# Designing a minibinder against a NADAR domain protein

The target is a NADAR domain-containing protein from Rotaria sp. Silwood1, possibly just one domain of it. The site combines helices and loops, with aromatic and aliphatic side chains among polar and charged ones.

Target sequence: MEEDSLYFYHHNDSFGEFSNLYPSPIELDGHTWPTTEHYFQAQKFISDETHFHNVLQLPKPIEALFYSRKHQSAVRSDWAQMKDGIMLKACMAKFKQHLWLQ

Starting minibinder, 93 residues: PTKIERLDQLFKELIELMKDRLPEYIVGEFRALFNSIINNSGNKRIFLEHAKFAIDNLEVVVEVYKEKGDKEFVEVLEKAVSLMKELVKEVES

The two are predicted to dock like this:
């Protein structure tokens, strides 16, 4: 049985544990995040502890996106500058943690 | 057309509707997920895993866009979710 399941960074036509929405938990910044999407959206609220923890607790990753849209006024002012680095950090952490668990 | 063929058609329509509604990286995630569901329709384990994941997340999208009054998007979403639920039930039985 081929065990090539999805230990590369998601780019195109492949869905799997390296996708932002796939439930492959990561340990990052002192928390266990259900998905990289949860982590990504929570970083929008780094200065708002209530919103940050609300995102962490959402059961489904797509809910994190809609949460942040609903609370746009609380999003950090430097988000546009920080978002690409934050996403890369989350994806690299997922890759390293799931690769070593294989 | 078969149920899988009808689902593929609905997925293609959904992706076009998503392009104006969801961030590009999220649309890419759904495109990959939908392709996996269609391409693995003969693989029970992968099909069930990915279809159930899609159902769970798309139901959130349905609720959000119903609240926004987006009838066009909701109609296609609900058709796709309903058809996936039928297929999941058939595969599990």
């Amino acid at each position: 049985m081929e065990e090539d399941s999805l230990y590369f960074y998601h780019h195109n036509d492949s869905f799997g544990e390296f996708s932002n929405l796939y439930p492959s938990p990561i340990e990052l910044d002192g928390h266990t995040w259900p998905t990289t999407e949860h982590y990504f959206q929570a970083q929008k609220f780094i200065s708002d502890e209530t919103h940050f923890h609300n995102v962490l607790q959402l059961p489904k990753p797509i809910e994190a996106l809609f949460y942040s849209r609903k609370h746009q006024s609380a999003v950090r002012s430097d988000w546009a500058q920080m978002k690409d680095g934050i996403m890369l950090k989350a994806c690299m952490a997922k890759f390293k943690q799931h690769l070593w668990l294989q | 057309p078969t149920k899988i063929e009808r689902l593929d058609q609905l997925f293609k329509e959904l992706i076009e509707l998503m392009k104006d509604r969801l961030p590009e990286y999220i649309v890419g995630e759904f495109r990959a997920l939908f392709n996996s569901i269609i391409n693995n329709s003969g693989n029970k384990r992968i099909f069930l895993e990915h279809a159930k994941f899609a159902i769970d997340n798309l139901e959130v999208v349905v609720e959000v866009y119903k609240e926004k009054g987006d009838k066009e998007f909701v109609e296609v979403l609900e058709k796709a979710v309903s058809l996936m639920k039928e297929l999941v039930k058939e595969v599990e039985s």

All structures and outcomes here are computed, and none has been checked by experiment.

The binder meets the site mainly through helices 2 and 3. Each candidate is made from, and compared with, the parent, meaning the best design so far. Residues belong to the binder unless marked as the target's.

## 1. I26->G, E49->H, H50->K and F53->Y

What happens when one mutation in helix 2 joins three in helix 3? Predicted affinity falls sharply. In the parent, F53 lies against target F15, L21, Y22 and P23, H50 touches target F15, E49 hydrogen-bonds to target Y22, and I26 only grazes the site. The candidate cannot be placed reliably. Disturbed packing around the target's aromatic rings is plausible, but no single mutation can be blamed.

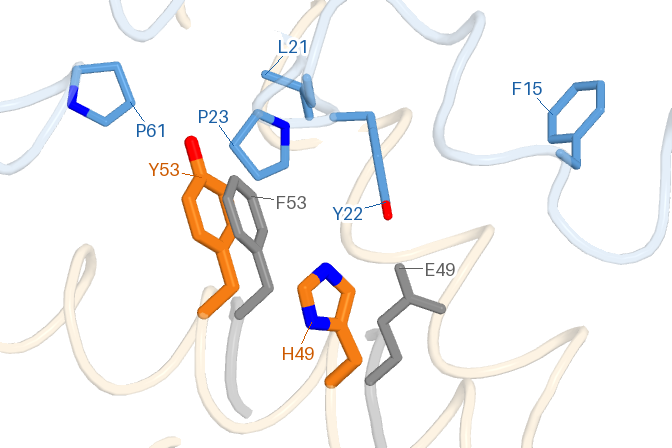
F53->Y and E49->H beside target F15, L21, Y22 and P23, with old side chains gray, new ones orange and target residues blue. Each close-up shows one of several predicted models, with close polar atoms joined by dashes; the discussion ignores those that don't recur across predictions.

## 2. K68->E

How does this charge reversal in helix 3 fare? It is predicted to strengthen binding. K68 has no lasting target contact, whereas E68 forms a salt bridge with target R69. Pairing opposite charges probably explains the gain, which comes despite A32 losing touch with target S14. This candidate becomes the parent.

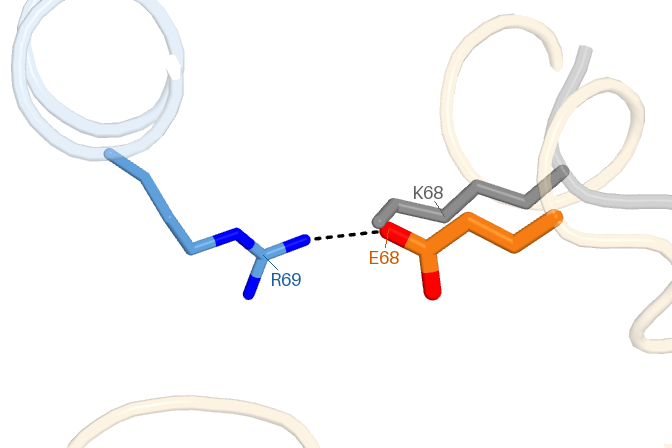
K68->E with target R69.

## 3. L22->Y, I26->L, V64->P and E68->G

What follows from changing a loop and both interface helices together? The candidate is predicted to bind far more weakly. In the parent, loop residue L22 and helix 3 residue V64 rest on target F66, while I26 meets target I62. No dependable complex emerges for the candidate. Glycine cannot keep the salt bridge to target R69, and proline may distort helix 3, but their effects are not separated.

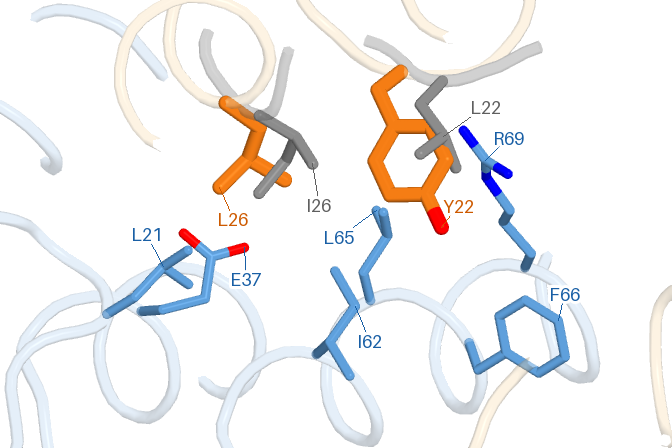
I26->L and L22->Y near target I62, L65 and F66.

## 4. E24->K

Does reversing a charge in helix 2 matter? Predicted affinity is about the same. Neither glutamate nor lysine holds a consistent target contact here, which may explain the indifference. The parent stays.

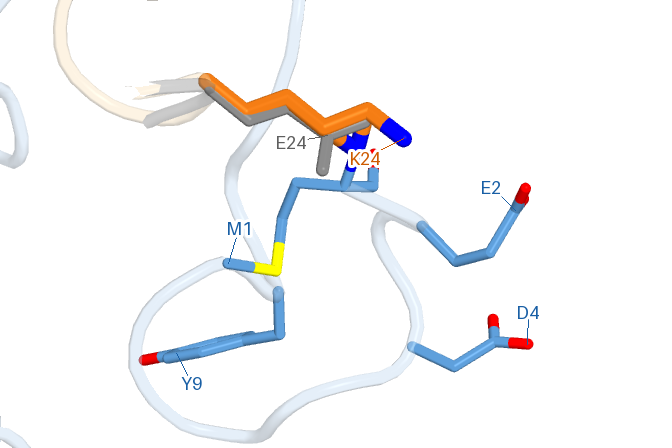
E24->K with target M1, E2, D4 and Y9.

## 5. E24->R

What about arginine at that position? Predicted binding is essentially unchanged. Unlike E24, R24 reaches target D4, packing against it and forming a salt bridge. A new charge pair therefore need not bring a gain, and E24 is retained.

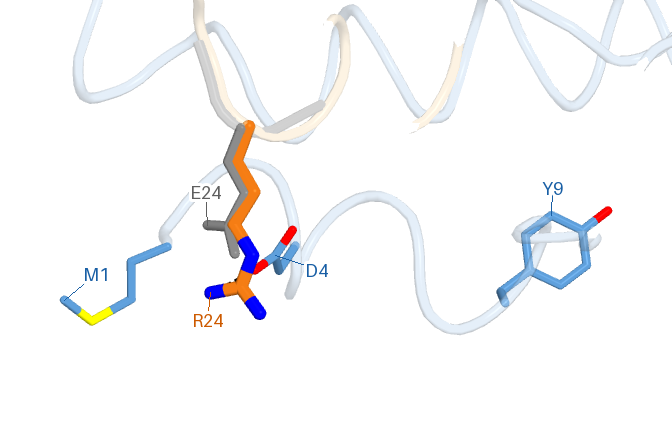
E24->R with target M1, D4 and Y9.

## 6. R21->I, E24->Q, A32->G and F53->M

How does a set spread over three helices fare? Predicted affinity is much lower. The backbone hydrogen bond between R21, in helix 1, and target R69 disappears, as does the salt bridge from E68. G32 only brushes target F15, where alanine packed, and Q24 scarcely reaches the target. M53 keeps target F15 and P23 but trades target L21 for Y22. Losing both links to target R69 may matter, though the mutations are confounded.

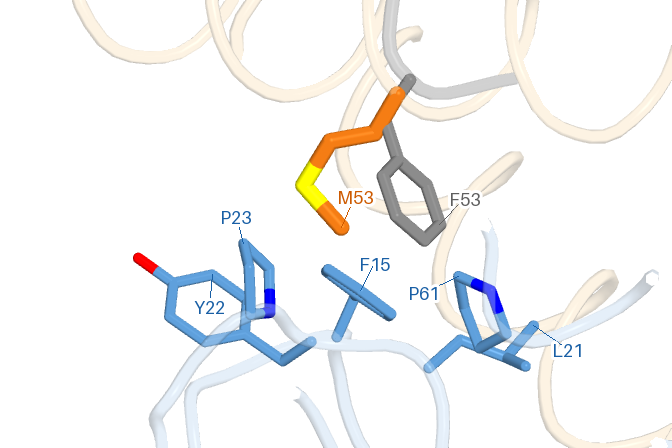
F53->M among target F15, L21, Y22 and P23.

## 7. N57->Q

What does lengthening this helix 3 amide do? Predicted affinity rises. In the parent, N57 touches target I62. Q57 lies against target P61 as well and hydrogen-bonds to the backbone of target I62. The extra methylene seems to bring the amide within reach of the main chain. Q57 is carried forward alongside E68.

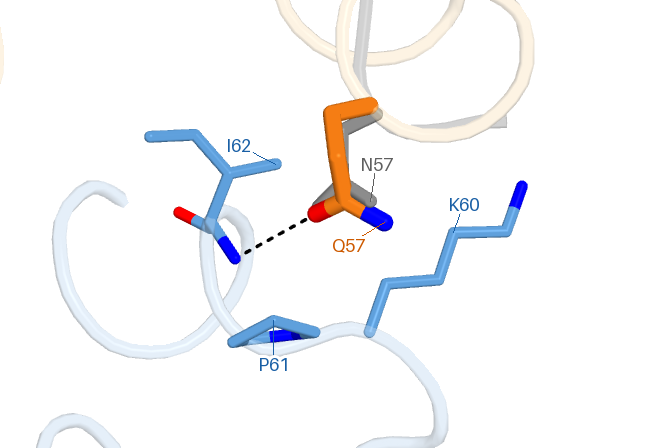
N57->Q beside target K60, P61 and I62.

## 8. R31->L

What comes of making this helix 2 residue hydrophobic? Predicted affinity hardly moves. R31 only skims target Y9, and leucine finds no regular partner, so little appears to be lost or gained. The parent keeps R31.

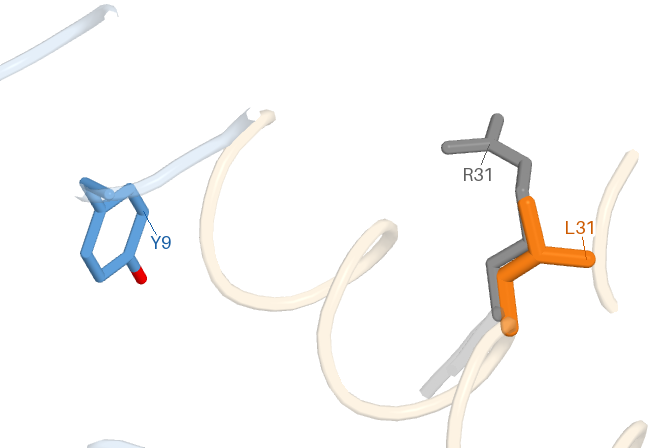
R31->L with target Y9.

## 9. F53->L

How does leucine compare with the aromatic ring in helix 3? The candidate is predicted to bind about as tightly. L53 preserves packing with target F15 and P23 and exchanges target L21 for Y22, which E49 now also leans on. The ring thus seems dispensable when leucine covers the patch, but the parent is retained.

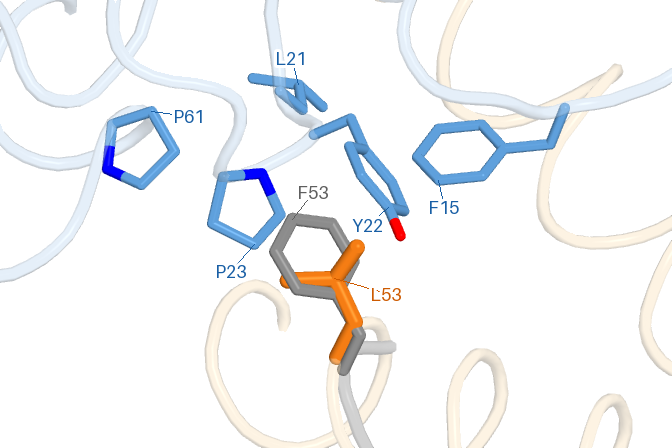
F53->L among target F15, L21, Y22 and P23.

## 10. R31->E

Does an acid at position 31 make a difference? Predicted affinity stays level. The faint contact with target Y9 goes, and nothing steady replaces it. Positive, hydrophobic and negative side chains fare alike, suggesting that this position contributes little. R31 remains.

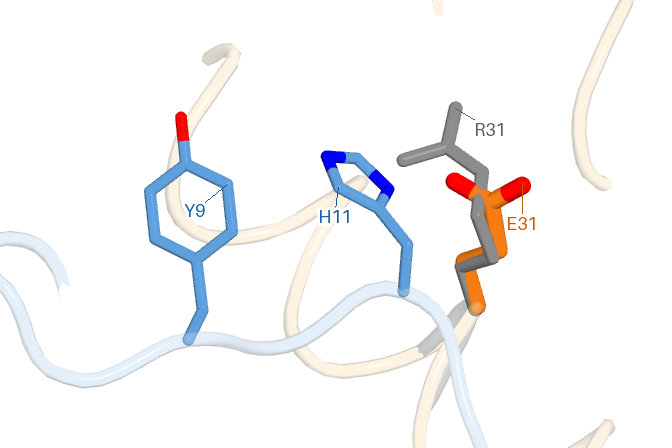
R31->E with target Y9 and H11.

## 11. Y25->F

What is the effect of removing this hydroxyl from helix 2? It is predicted to weaken binding. Y25 hydrogen-bonds to target E37 and Q41 and sits against target E37 and F40. Phenylalanine cannot make those bonds, and its ring rests on target M87 instead. The hydroxyl probably anchors the ring, and a new contact between F53 and target P61 does not compensate. Y25 stays.

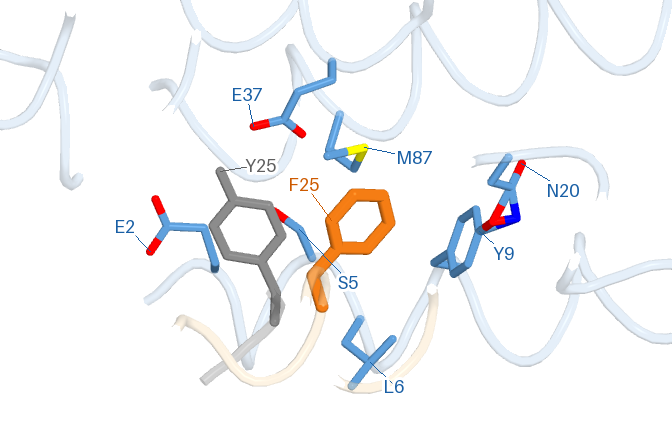
Y25->F near target N20, E37 and M87.

## 12. R21->A, A32->W, E49->L and Q57->V

How do these more hydrophobic side chains fare together? Predicted affinity drops steeply. In the parent, each position makes a hydrogen bond: R21 and A32 through backbone interactions with target R69 and Y9, E49 with target Y22, and Q57 with target I62. The candidate's placement is too uncertain to read contacts from. Lost polar groups or crowding by tryptophan could contribute, and the parent stands.

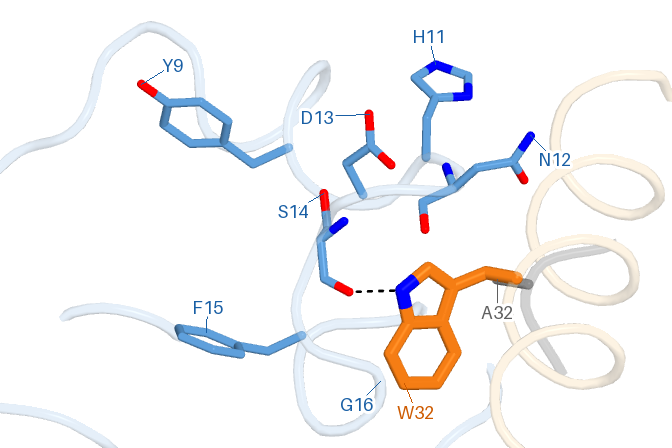
A32->W near target Y9, S14 and F15.

## 13. D56->P

What does proline do at this point in helix 3? Predicted affinity is little changed. D56 forms a salt bridge with target K60, while P56 keeps only the packing against it. That bridge appears expendable. Proline often strains helices, and the contacts do not explain why it is tolerated here. D56 is kept.

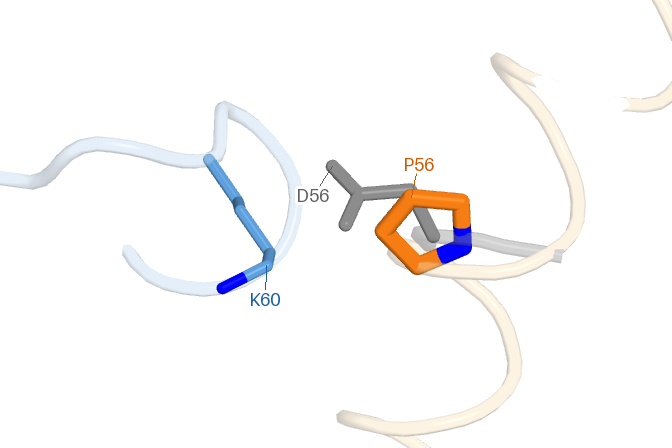
D56->P with target K60.

## 14. T2->S, E29->D, L33->M and V61->T

What do these modest chemical changes add up to? The candidate is predicted to bind more tightly. In helix 2, the shorter D29 gives up the hydrogen bond to target S19, keeps one to the backbone of target N20 and adds one to that of target L21. M33 and T61 preserve contact with target F15 and F66 respectively, while loop position 2 stays off the interface.

Nearby, I26 and F30 gain packing with target L21, and Y25 with target N20. E49 loses its hydrogen bond to target Y22, and target K60 loses the D56 salt bridge and V60 contact. A closer fit of helix 2 against the target loop may outweigh these losses, but no mutation is tested alone. All four enter the parent.

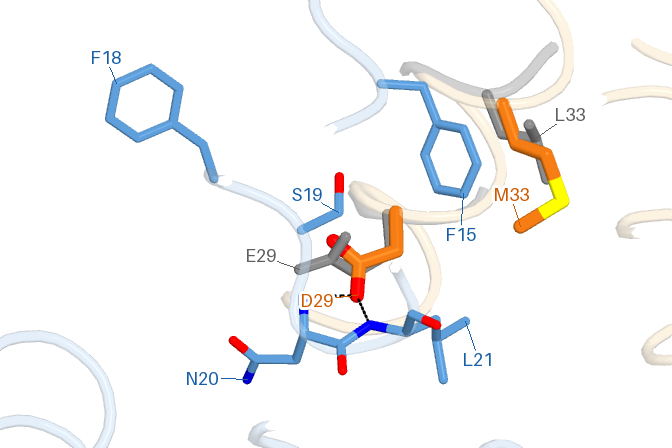
E29->D and L33->M beside target F15, S19, N20 and L21.

## 15. F30->I

How does a branched aliphatic side chain compare with this helix 2 ring? Predicted affinity is similar. F30 presses against target L21 and I62, whereas I30 only grazes target L21. I26 also loses its packing there, and D29 swaps its bond to the backbone of target L21 for another to target N20. The contacts do not readily explain this tolerance. F30 remains.

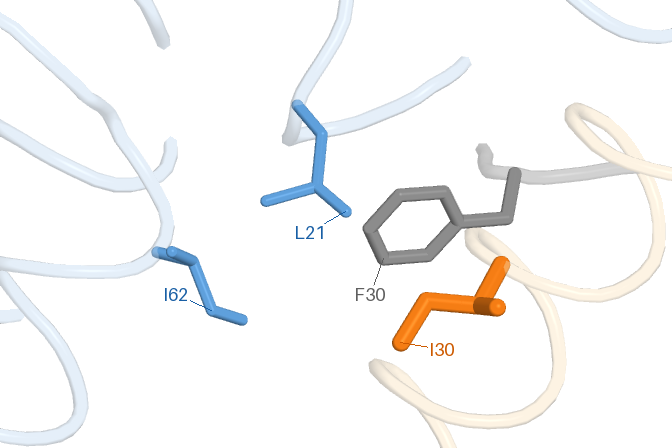
F30->I with target L21 and I62.

## 16. F30->A

And what about alanine there? Predicted affinity is lower. A30 loses the packing with target L21 and I62, and D29 loses its bond to the backbone of target L21, although E49 regains its bond to target Y22. Isoleucine sheds much the same contacts without penalty, so the difference may lie in hydrophobic bulk supporting the local structure. The parent is unchanged.

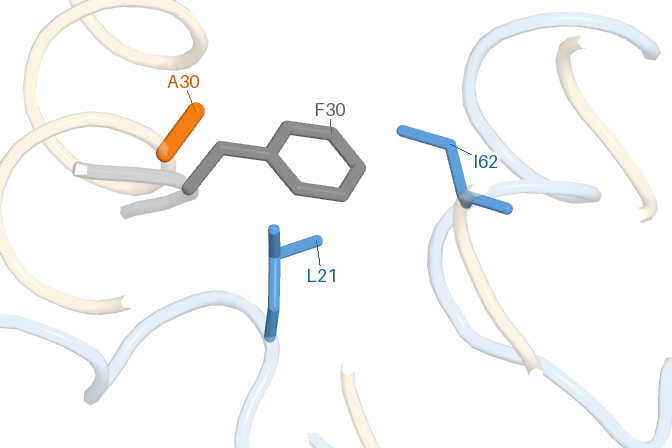
F30->A with target L21 and I62.

## The final design and what the target wants

Candidate 14 is the best overall. It carries T2->S, E29->D, L33->M, N57->Q, V61->T and K68->E, has a confidently modelled interface, and is predicted to bind far more tightly than the start.

Final sequence: PSKIERLDQLFKELIELMKDRLPEYIVGDFRAMFNSIINNSGNKRIFLEHAKFAIDQLEVTVEVYKEEGDKEFVEVLEKAVSLMKELVKEVES

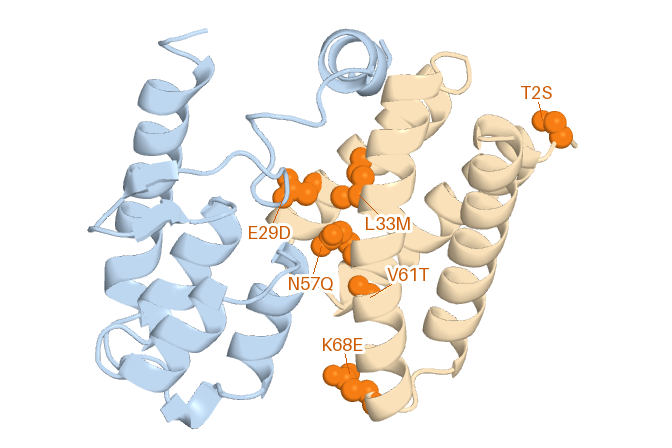
The final complex, with the target pale blue, the binder pale orange and side chains that differ from the start as orange spheres.

The predictions favor broad, largely hydrophobic coverage: A32, M33, H50 and F53 around target F15; I26 and F30 against target L21; and L22, V60, T61, V64 and Y65 around target F66. Sizeable hydrophobes suit positions 30 and 53, where isoleucine and leucine respectively can replace phenylalanine.

They also favor well-placed polar groups: tyrosine at 25 for target E37 and Q41, glutamine at 57 for the backbone of target I62, and glutamate at 68 for target R69. Aspartate at 29 fits the backbone of target N20 and L21, though its support comes only from a combined change.

Changing the charge at 24, 31 or 56 offers little. The predictions argue against removing the Y25 hydroxyl, shrinking F30 to alanine, or making drastic substitutions at several interface positions at once.